Antibody Fv design against the easA carrier domain

The target was the carrier domain of the nonribosomal peptide synthetase easA from Emericella nidulans.

Target sequence: EPETLLERQVQQAWADVLRLPPTQIPIEHKSFLSVGGDSITAMHVVSWLRVRGITVAVRDVLESKSVAQLAQTAEVKD

Starting Fv, numbered sequentially along each chain: VH: EVQLQQSGPELVKPGASVKISCKTSGYTFEYNLIYWVKQSLGKSLEWIGGNLFEIDEPTYKQFFKGKATLTVDKSSSTAYMELRSLTSEDSAVYYCARNEDPFNLAMDFWGQGTSVTVSS VL: DIVMTQSQKFMSTSVGDRVSVTCKSSQNVGNYLAWYQQKPGQSPKALIYSASNRASGVPDHFTGSGSGTDFTLTISNVQSADLAEYFCQQEYNSNFTFGGGTKLEIK

Co-folded model of the target and the binder:
Amino acid sequence: EPETLLERQVQQAWADVLRLPPTQIPIEHKSFLSVGGDSITAMHVVSWLRVRGITVAVRDVLESKSVAQLAQTAEVKD
Amino acid sequence: EVQLQQSGPELVKPGASVKISCKTSGYTFEYNLIYWVKQSLGKSLEWIGGNLFEIDEPTYKQFFKGKATLTVDKSSSTAYMELRSLTSEDSAVYYCARNEDPFNLAMDFWGQGTSVTVSS
Amino acid sequence: DIVMTQSQKFMSTSVGDRVSVTCKSSQNVGNYLAWYQQKPGQSPKALIYSASNRASGVPDHFTGSGSGTDFTLTISNVQSADLAEYFCQQEYNSNFTFGGGTKLEIK
């Protein structure tokens, strides 16, 4: 379960980009790659978040161990 | 303007390897995707795989795993594709292509193509 | 793989005509479909993304339509410069696939 609005938005980004229901994207313990992501969909996640004022690096999408960990790297604008 | 300049045509023997370069120039974003596409004579386009200049973590179409190796050199803004163990089935024009805006996945800019001919 | 089918390999038309190039996907891809133009001796060029959005610099006589499994590229008031092969591509997932192409000839 997401603890923050930011964790919820990261979860939704993974879900939308991977064409999965959000209920299949755990907040902890699963990396983007482990739920079916790749370098291409990682760039799409970066874009998805950026239009919503959230900045993450593509390296962090690929290397974070979970939605929660990626959310910790994020910079939120305004 | 973004341009993709590919290395010149290759005439090679079966079993050899080739390495095609794709130098990008112009305005470059830090996380642009670079794609590789094959076009055999009389056949459609086939996506081979993609890479990122930022990470060098390629994604391959399953059929091309083991055939193609994609790398990038960030300092020279050049992407590479190596094709190994060439057969006549590998004779084609190979394109690099680039997505400019990651909000869509379209291949916005294309290189001029590199002809690879595998002769027996 | 998502199979993209362009049932007509060749089409012949005249300047000023209206032609439609069709593309069918083997599964629902929403609006995640691109169209490319490849003129003789040239590399492909993006025409349409997201089924209906023209790429920068593309003339407005090119129109994309459709969603789900059935897509159409319409060329109204065909020009001699529209002599090309046209390919659809699904952008629904990262395992990109292209249609077989439709060659448009101008008489």

Nothing here was measured; every structure and outcome is a computed prediction.

Round 1 made three changes to the starting design, the first template: isoleucine in place of VH Leu33, glutamate in place of VL Tyr92 and tyrosine in place of VL Ser94. Leu33 had rested against the target's Ile40 and Met43, Tyr92 had lain against target Arg19 and hydrogen-bonded to it through the backbone, and Ser94 had hydrogen-bonded to target Asp38 beside Ile40. Of the two designs, the template was predicted to be by far the better binder. The variant could not be placed reliably on the target, so no single change could be blamed.

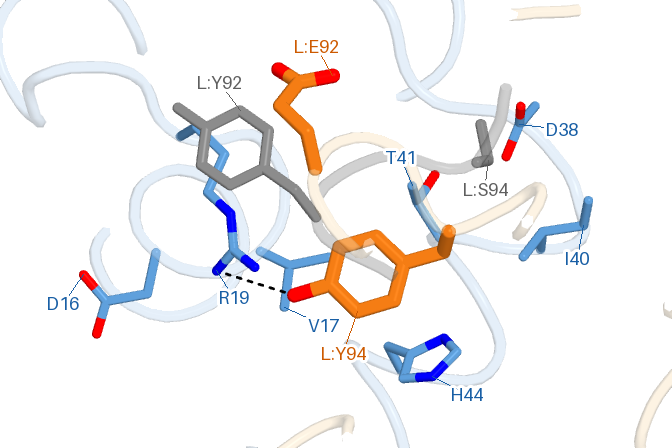
Tyrosine in place of VL Ser94 and glutamate in place of VL Tyr92 near target Arg19, Asp38 and Ile40, with old side chains gray, new ones orange and target residues blue. Throughout, dashed lines are the polar contacts of just the one model drawn; the text counts only contacts that most of the models share.

Round 2 put aspartate in place of VH Tyr31, whose ring had lain against target Met43, Val46, Arg50 and Val58. The change boosted predicted affinity, and the variant became the template. Asp31 made no consistent contact with the target, so contacts did not explain the gain. A negative charge near Arg50 may have suited this spot better than a bulky ring.

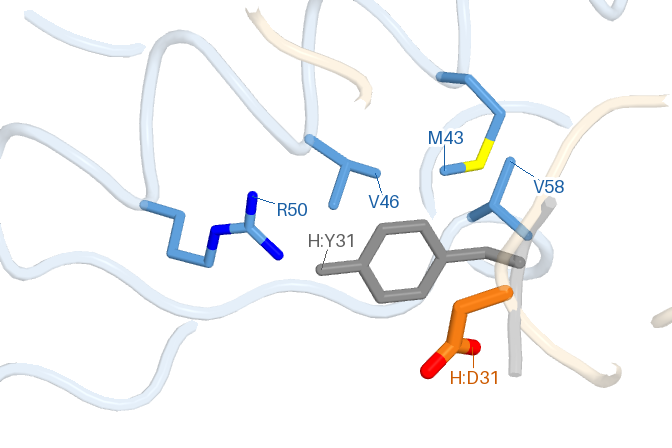
Aspartate in place of VH Tyr31, with target Met43, Val46, Arg50 and Val58.

Round 3 tried valine in place of that VH Asp31, which had no stable partner on the target. Predicted affinity was compromised, and the template was kept. Val31 touched target Met43, and VH Ile55 picked up target Val58. Both tyrosine and valine had made more nonpolar contact than aspartate yet fared worse, suggesting that charge or polarity mattered more here.

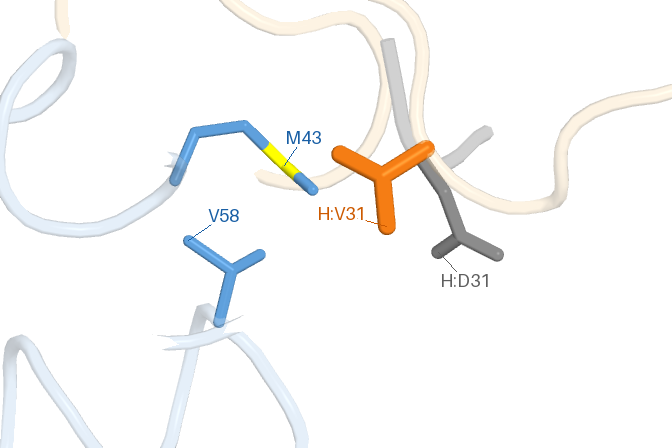
Valine in place of VH Asp31, with target Met43 and Val58.

Round 4 put lysine in place of VL Ser94, the hydrogen-bond partner of target Asp38 and a neighbor of Ile40. The expectation was that this greatly weakened binding, so it was dropped. Lys94 still touched Ile40 but formed no bond with Asp38, despite their opposite charges, and VH Thr59 lost its hydrogen bond to the backbone of target Ser39. The site probably needed a short side chain with a well-placed hydroxyl.

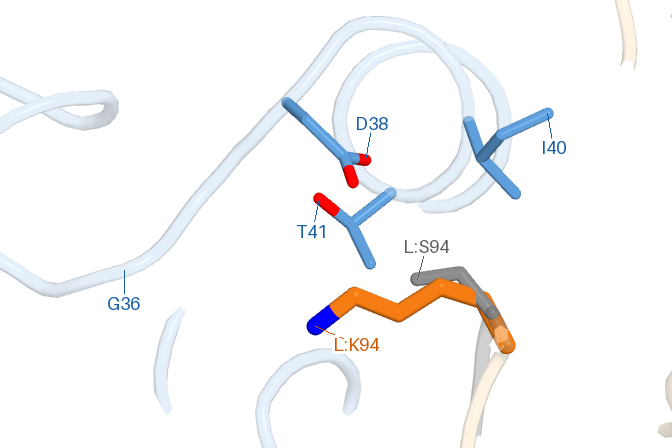
Lysine in place of VL Ser94, with target Gly36, Asp38, Ile40 and Thr41.

Round 5 put isoleucine in place of VH Pro102, which in the template only grazed target Ser47 and Arg50. If this change were made, binding would probably be improved, and it was carried forward. Ile102 settled against target Val46 and Ser47, with a backbone hydrogen bond to Ser47. In VH, Asp31 and Leu105 also gained contact with target Met43, and Phe103 with Arg50. The larger side chain likely filled space along the target helix, while removing the proline ring may have freed the CDR-H3 backbone.

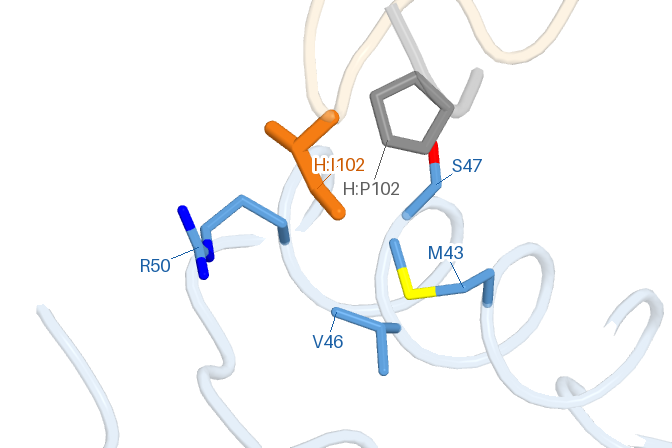
Isoleucine in place of VH Pro102, with target Met43, Val46, Ser47 and Arg50.

Round 6 put asparagine in place of VH Glu57, which had leaned on target Leu62 and made a backbone hydrogen bond to Ser39. Introducing it lowered predicted affinity, and the template stayed. Asn57 kept the backbone bond and added a side-chain bond to Ser39, but no longer reached Leu62. VH Thr59 lost both its bonds to Ser39, and VH Asp31 left Met43. Asparagine may have competed with Thr59 for the same serine.

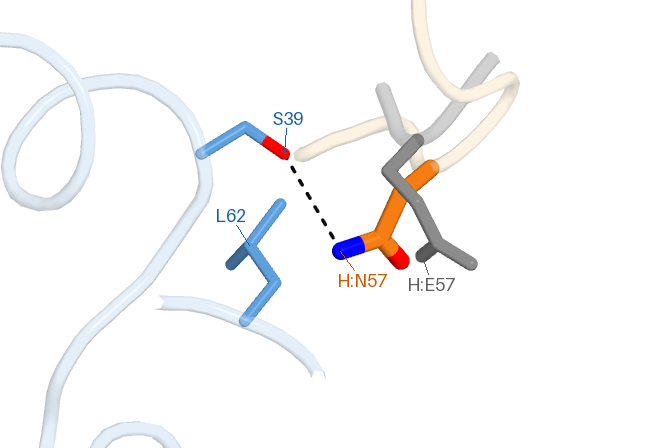
Asparagine in place of VH Glu57, with target Ser39 and Leu62.

Round 7 combined tyrosine in place of VH Leu52, asparagine in place of VH Thr59 and glutamate in place of VL Tyr32. Leu52 had touched target Ser39 and Met43, Thr59 had hydrogen-bonded to Ser39 while contacting Asp38 and Ile40, and Tyr32 had lain against Arg19 and hydrogen-bonded to it. Between template and variant, the modelled advantage lay heavily with the template. No dependable complex emerged, perhaps because three established contact points were disturbed at once.

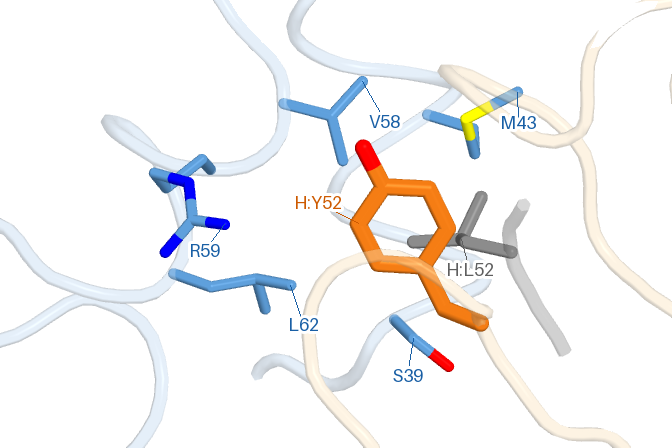
Tyrosine in place of VH Leu52, with target Ser39, Met43, Val58, Arg59 and Leu62.

Round 8 made three VH changes: leucine in place of Ile55, asparagine in place of Glu57 and leucine in place of Phe103. Ile55 had contacted target Arg59, Leu62 and Glu63, Glu57 had engaged Ser39 and Leu62, and Phe103 had covered Arg50 and Val51. The set boosted computed affinity, and all three changes entered the template. Leu55 lay against Val58 and Arg59, Asn57 kept only the backbone bond to Ser39, and Leu103 retained both partners, while VH Glu54 lost its contacts with Val58 and Arg59. Since Asn57 alone had been unfavorable, the gain may have come from either leucine or from the combination.

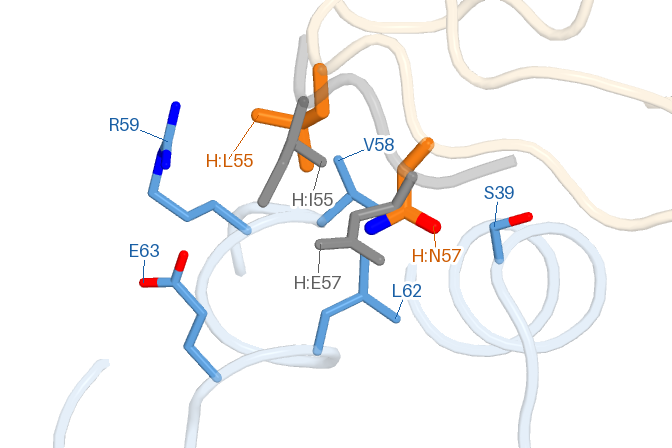
Leucine in place of VH Ile55 and asparagine in place of VH Glu57, with target Ser39, Val58, Arg59, Leu62 and Glu63.

Round 9 tried threonine in place of VH Gly50, glycine in place of VH Pro58 and glutamine in place of VH Leu103. Gly50 had brushed target Ser39 and Ile40, Pro58 had just reached Ser39, and Leu103 had sat against Arg50 and Val51. Predicted affinity was severely compromised, and none was kept. Thr50 met Ile40, but Gly58 had no lasting contact and Gln103 only skimmed the helix. VH Leu52 lost Ser39, VH Leu105 lost Ser47, and VL Tyr32 lost its bond to Arg19. Weaker nonpolar contact at 103 and a loosened CDR-H2 were both plausible causes.

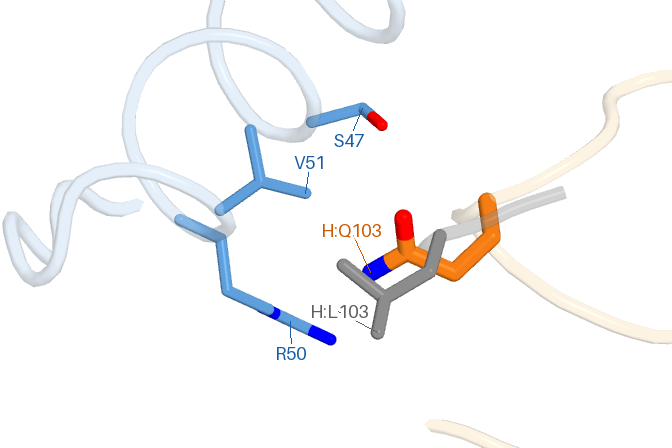
Glutamine in place of VH Leu103, with target Ser47, Arg50 and Val51.

Round 10 put isoleucine in place of VH Asn57, asparagine in place of VH Asp101 and tyrosine in place of VH Leu103. Asn57 had bonded to target Ser39 through its backbone, Asp101 had no regular target contact, and Leu103 had touched Arg50 and Val51. The best guess was that these changes weakened binding, and the template remained. Ile57 kept the bond and nestled against Ser39, Tyr103 kept both partners, and Asn101 stayed clear of the target. VH Asp31 gained Val58, but VH Ile102 lost Met43, VH Leu105 lost Ser47 and VL Tyr32 lost its Arg19 bond, hinting at a shift of CDR-H3.

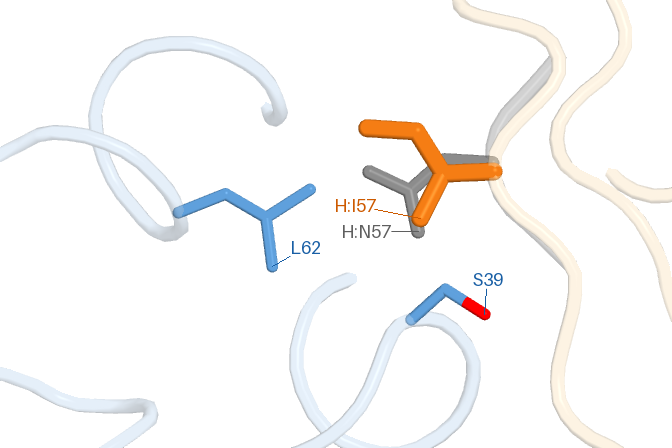
Isoleucine in place of VH Asn57, with target Ser39 and Leu62.

Round 11 brought histidine in place of VH Asn32, valine in place of VH Leu52 and threonine in place of VL Ser94. Asn32 had lightly touched target Met43, Leu52 had spanned Ser39, Met43 and Val58, and Ser94 had engaged Asp38 and Ile40. With these changes, binding would probably be much poorer, so they were discarded. His32 remained marginal, Val52 fell short of Met43, and Thr94 lost the Asp38 bond despite its hydroxyl. VH Ile102 lost Met43, Val46 and its bond to Ser47. These losses apparently outweighed new contacts from VH Glu54 to target Val58 and VH Leu103 to target Trp48.

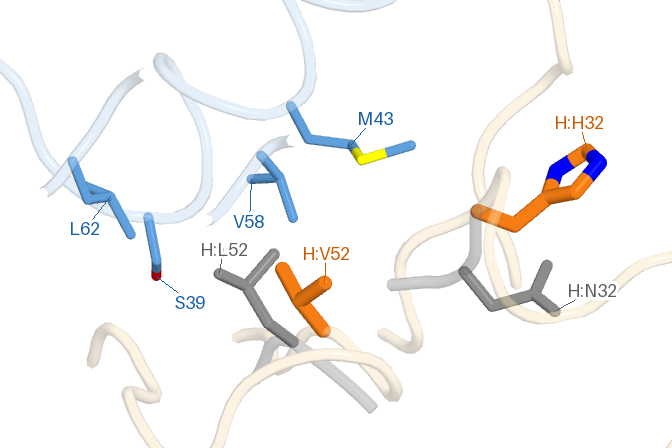
Valine in place of VH Leu52 and histidine in place of VH Asn32, with target Ser39, Met43, Val58 and Leu62.

Round 12 put tryptophan in place of VH Glu30, phenylalanine in place of VH Thr59 and lysine in place of VL Ser94. Glu30 had only grazed target Met43, whereas Thr59 and Ser94 had hydrogen-bonded to Ser39 and Asp38, respectively, and both touched Ile40. Introducing the three sharply lowered predicted affinity, and the template stood. The variant found no reliable position on the target. Lys94 had already been costly alone, and phenylalanine could not supply the threonine's side-chain bonds.

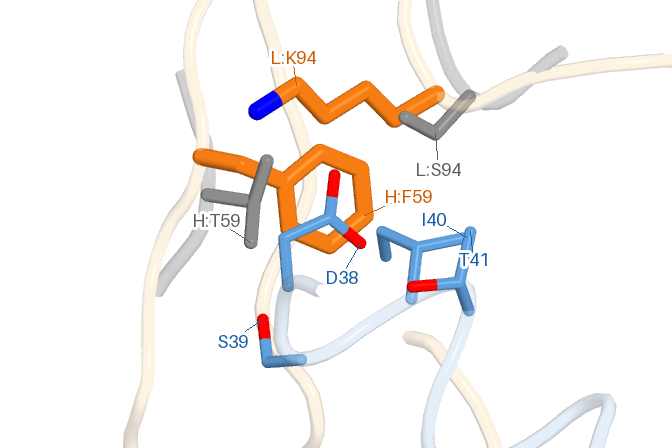
Phenylalanine in place of VH Thr59 and lysine in place of VL Ser94, laid onto the template's pose, with target Asp38, Ser39, Ile40 and Thr41.

Round 13 tried tryptophan in place of VH Ile102, tryptophan in place of VL Tyr92 and lysine in place of VL Ser94. Ile102 had contacted target Met43, Val46, Ser47 and Arg50, Tyr92 had held Arg19, and Ser94 had engaged Asp38 and Ile40. Of the two designs, the much stronger predicted binder was the template. The variant's binding mode was uncertain, and with Lys94 present, little could be concluded about either tryptophan.

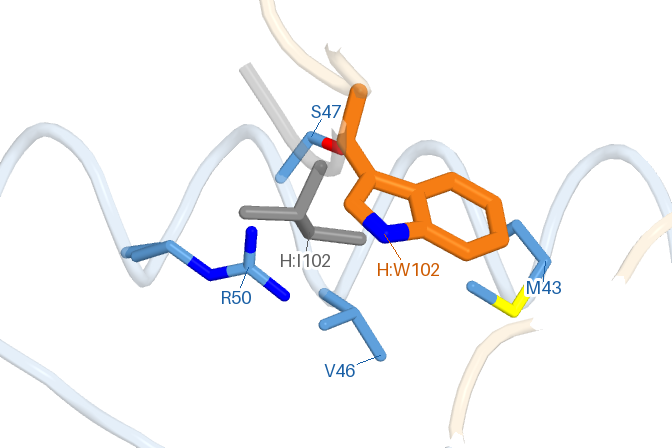
Tryptophan in place of VH Ile102, with target Met43, Val46, Ser47 and Arg50.

Round 14 put asparagine alone in place of VH Asp101, which had no persistent target contact. The change badly compromised modelled affinity and was not kept. Asn101 also stayed off the target, but neighboring Ile102 lost Val46 and Ser47, including its backbone bond. VH Glu30 gained a salt bridge to target Arg50, and VH Tyr35 met Ile40. The aspartate may have helped hold CDR-H3 in shape, which would also fit round 10.

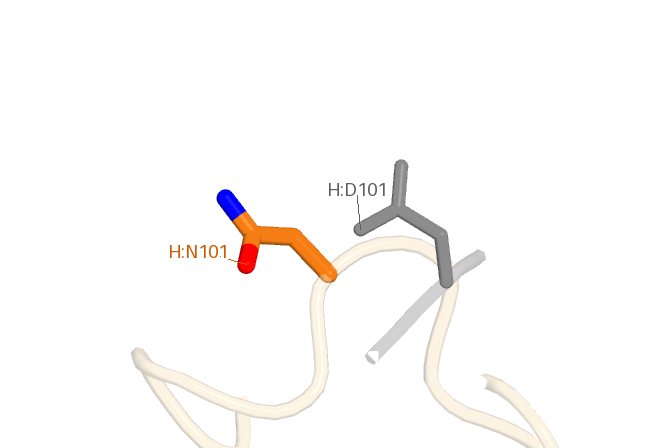
Asparagine in place of VH Asp101, with the old binder laid onto the new pose and no target residue near enough to be drawn.

Round 15 put aspartate in place of VH Glu100, another CDR-H3 residue without a regular target partner. Predicted affinity was heavily compromised, and the template was retained. Asp100 made no consistent contact either, and the contacts offered no explanation. Since the charge was unchanged, side-chain length may have mattered within the antibody.

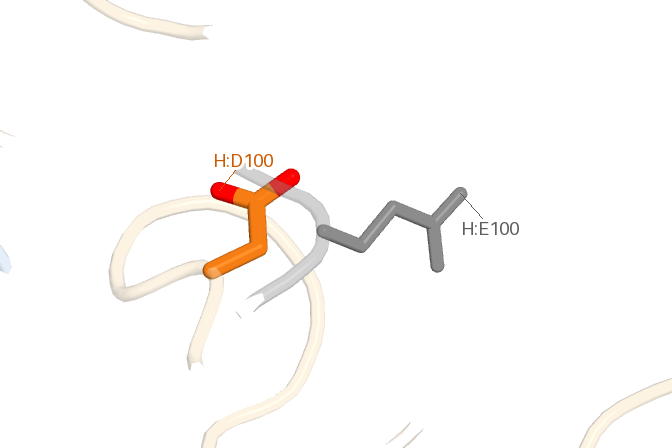
Aspartate in place of VH Glu100, with no target residue near enough to be drawn.

Round 16 put tyrosine in place of VH Leu33, which had rested on target Ile40 and Met43. The expectation was that it weakened binding greatly, and it was left out. Tyr33 kept both partners, VH Asp31 gained contact and a hydrogen bond with target Val58, and VL Tyr32 reached target His44. However, VH Leu55 lost Val58, VH Asn57 lost its Ser39 bond and VH Thr59 lost Asp38. The larger ring probably pushed CDR-H2 out of position.

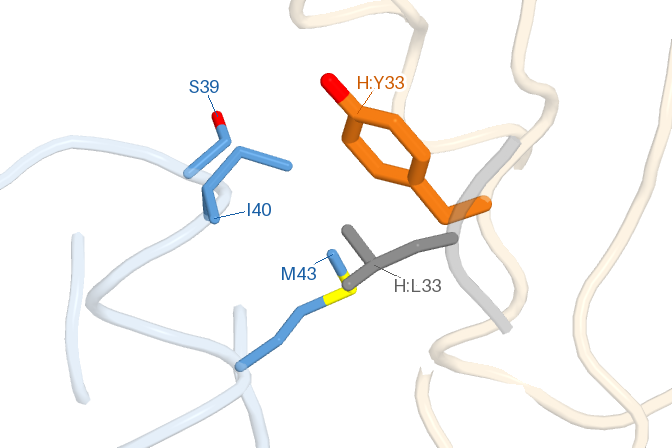
Tyrosine in place of VH Leu33, with target Ser39, Ile40 and Met43.

The best design overall was the round 8 template, predicted to bind far better than the start and with a confidently modelled interface. It carried VH Asp31, Leu55, Asn57, Ile102 and Leu103, with VL unchanged.

Final sequence: VH: EVQLQQSGPELVKPGASVKISCKTSGYTFEDNLIYWVKQSLGKSLEWIGGNLFELDNPTYKQFFKGKATLTVDKSSSTAYMELRSLTSEDSAVYYCARNEDILNLAMDFWGQGTSVTVSS VL: DIVMTQSQKFMSTSVGDRVSVTCKSSQNVGNYLAWYQQKPGQSPKALIYSASNRASGVPDHFTGSGSGTDFTLTISNVQSADLAEYFCQQEYNSNFTFGGGTKLEIK

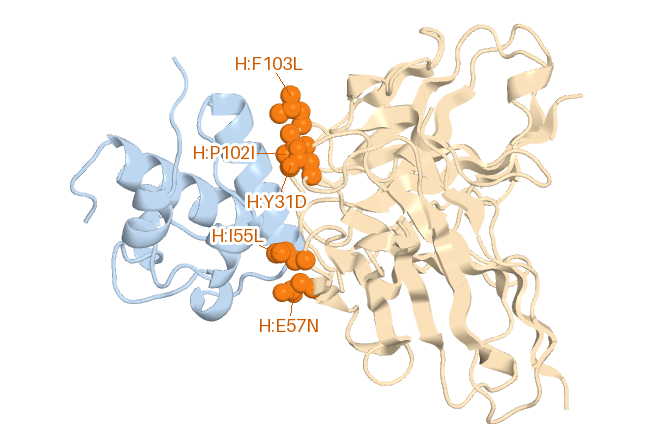
The final complex, with the target pale blue, the binder pale orange and side chains that differ from the start as orange spheres.

The predictions favored medium-sized aliphatic side chains against the target's helices: VH Leu33 on Ile40 and Met43, Leu52 on Ser39, Met43 and Val58, Leu55 on Val58 and Arg59, and Ile102, Leu103 and Leu105 along the stretch from Met43 to Val51. They preferred aspartate at VH 31, which formed a salt bridge with target Arg50 in the final model. Small hydroxyl side chains suited the polar patch, with VH Thr59 bonding to target Ser39 and VL Ser94 to Asp38. Among the aromatics, VL Tyr32 and Tyr92 held target Arg19, and VL Phe96 lay on Ile40.

The predictions argued against tyrosine or valine at VH 31, tyrosine at VH 33, lysine at VL 94, and changes that cost the hydrogen bonds to target Asp38 and Ser39. They also favored leaving VH Glu100 and Asp101 alone, since even conservative changes at these positions were costly despite their lack of steady contact with the target.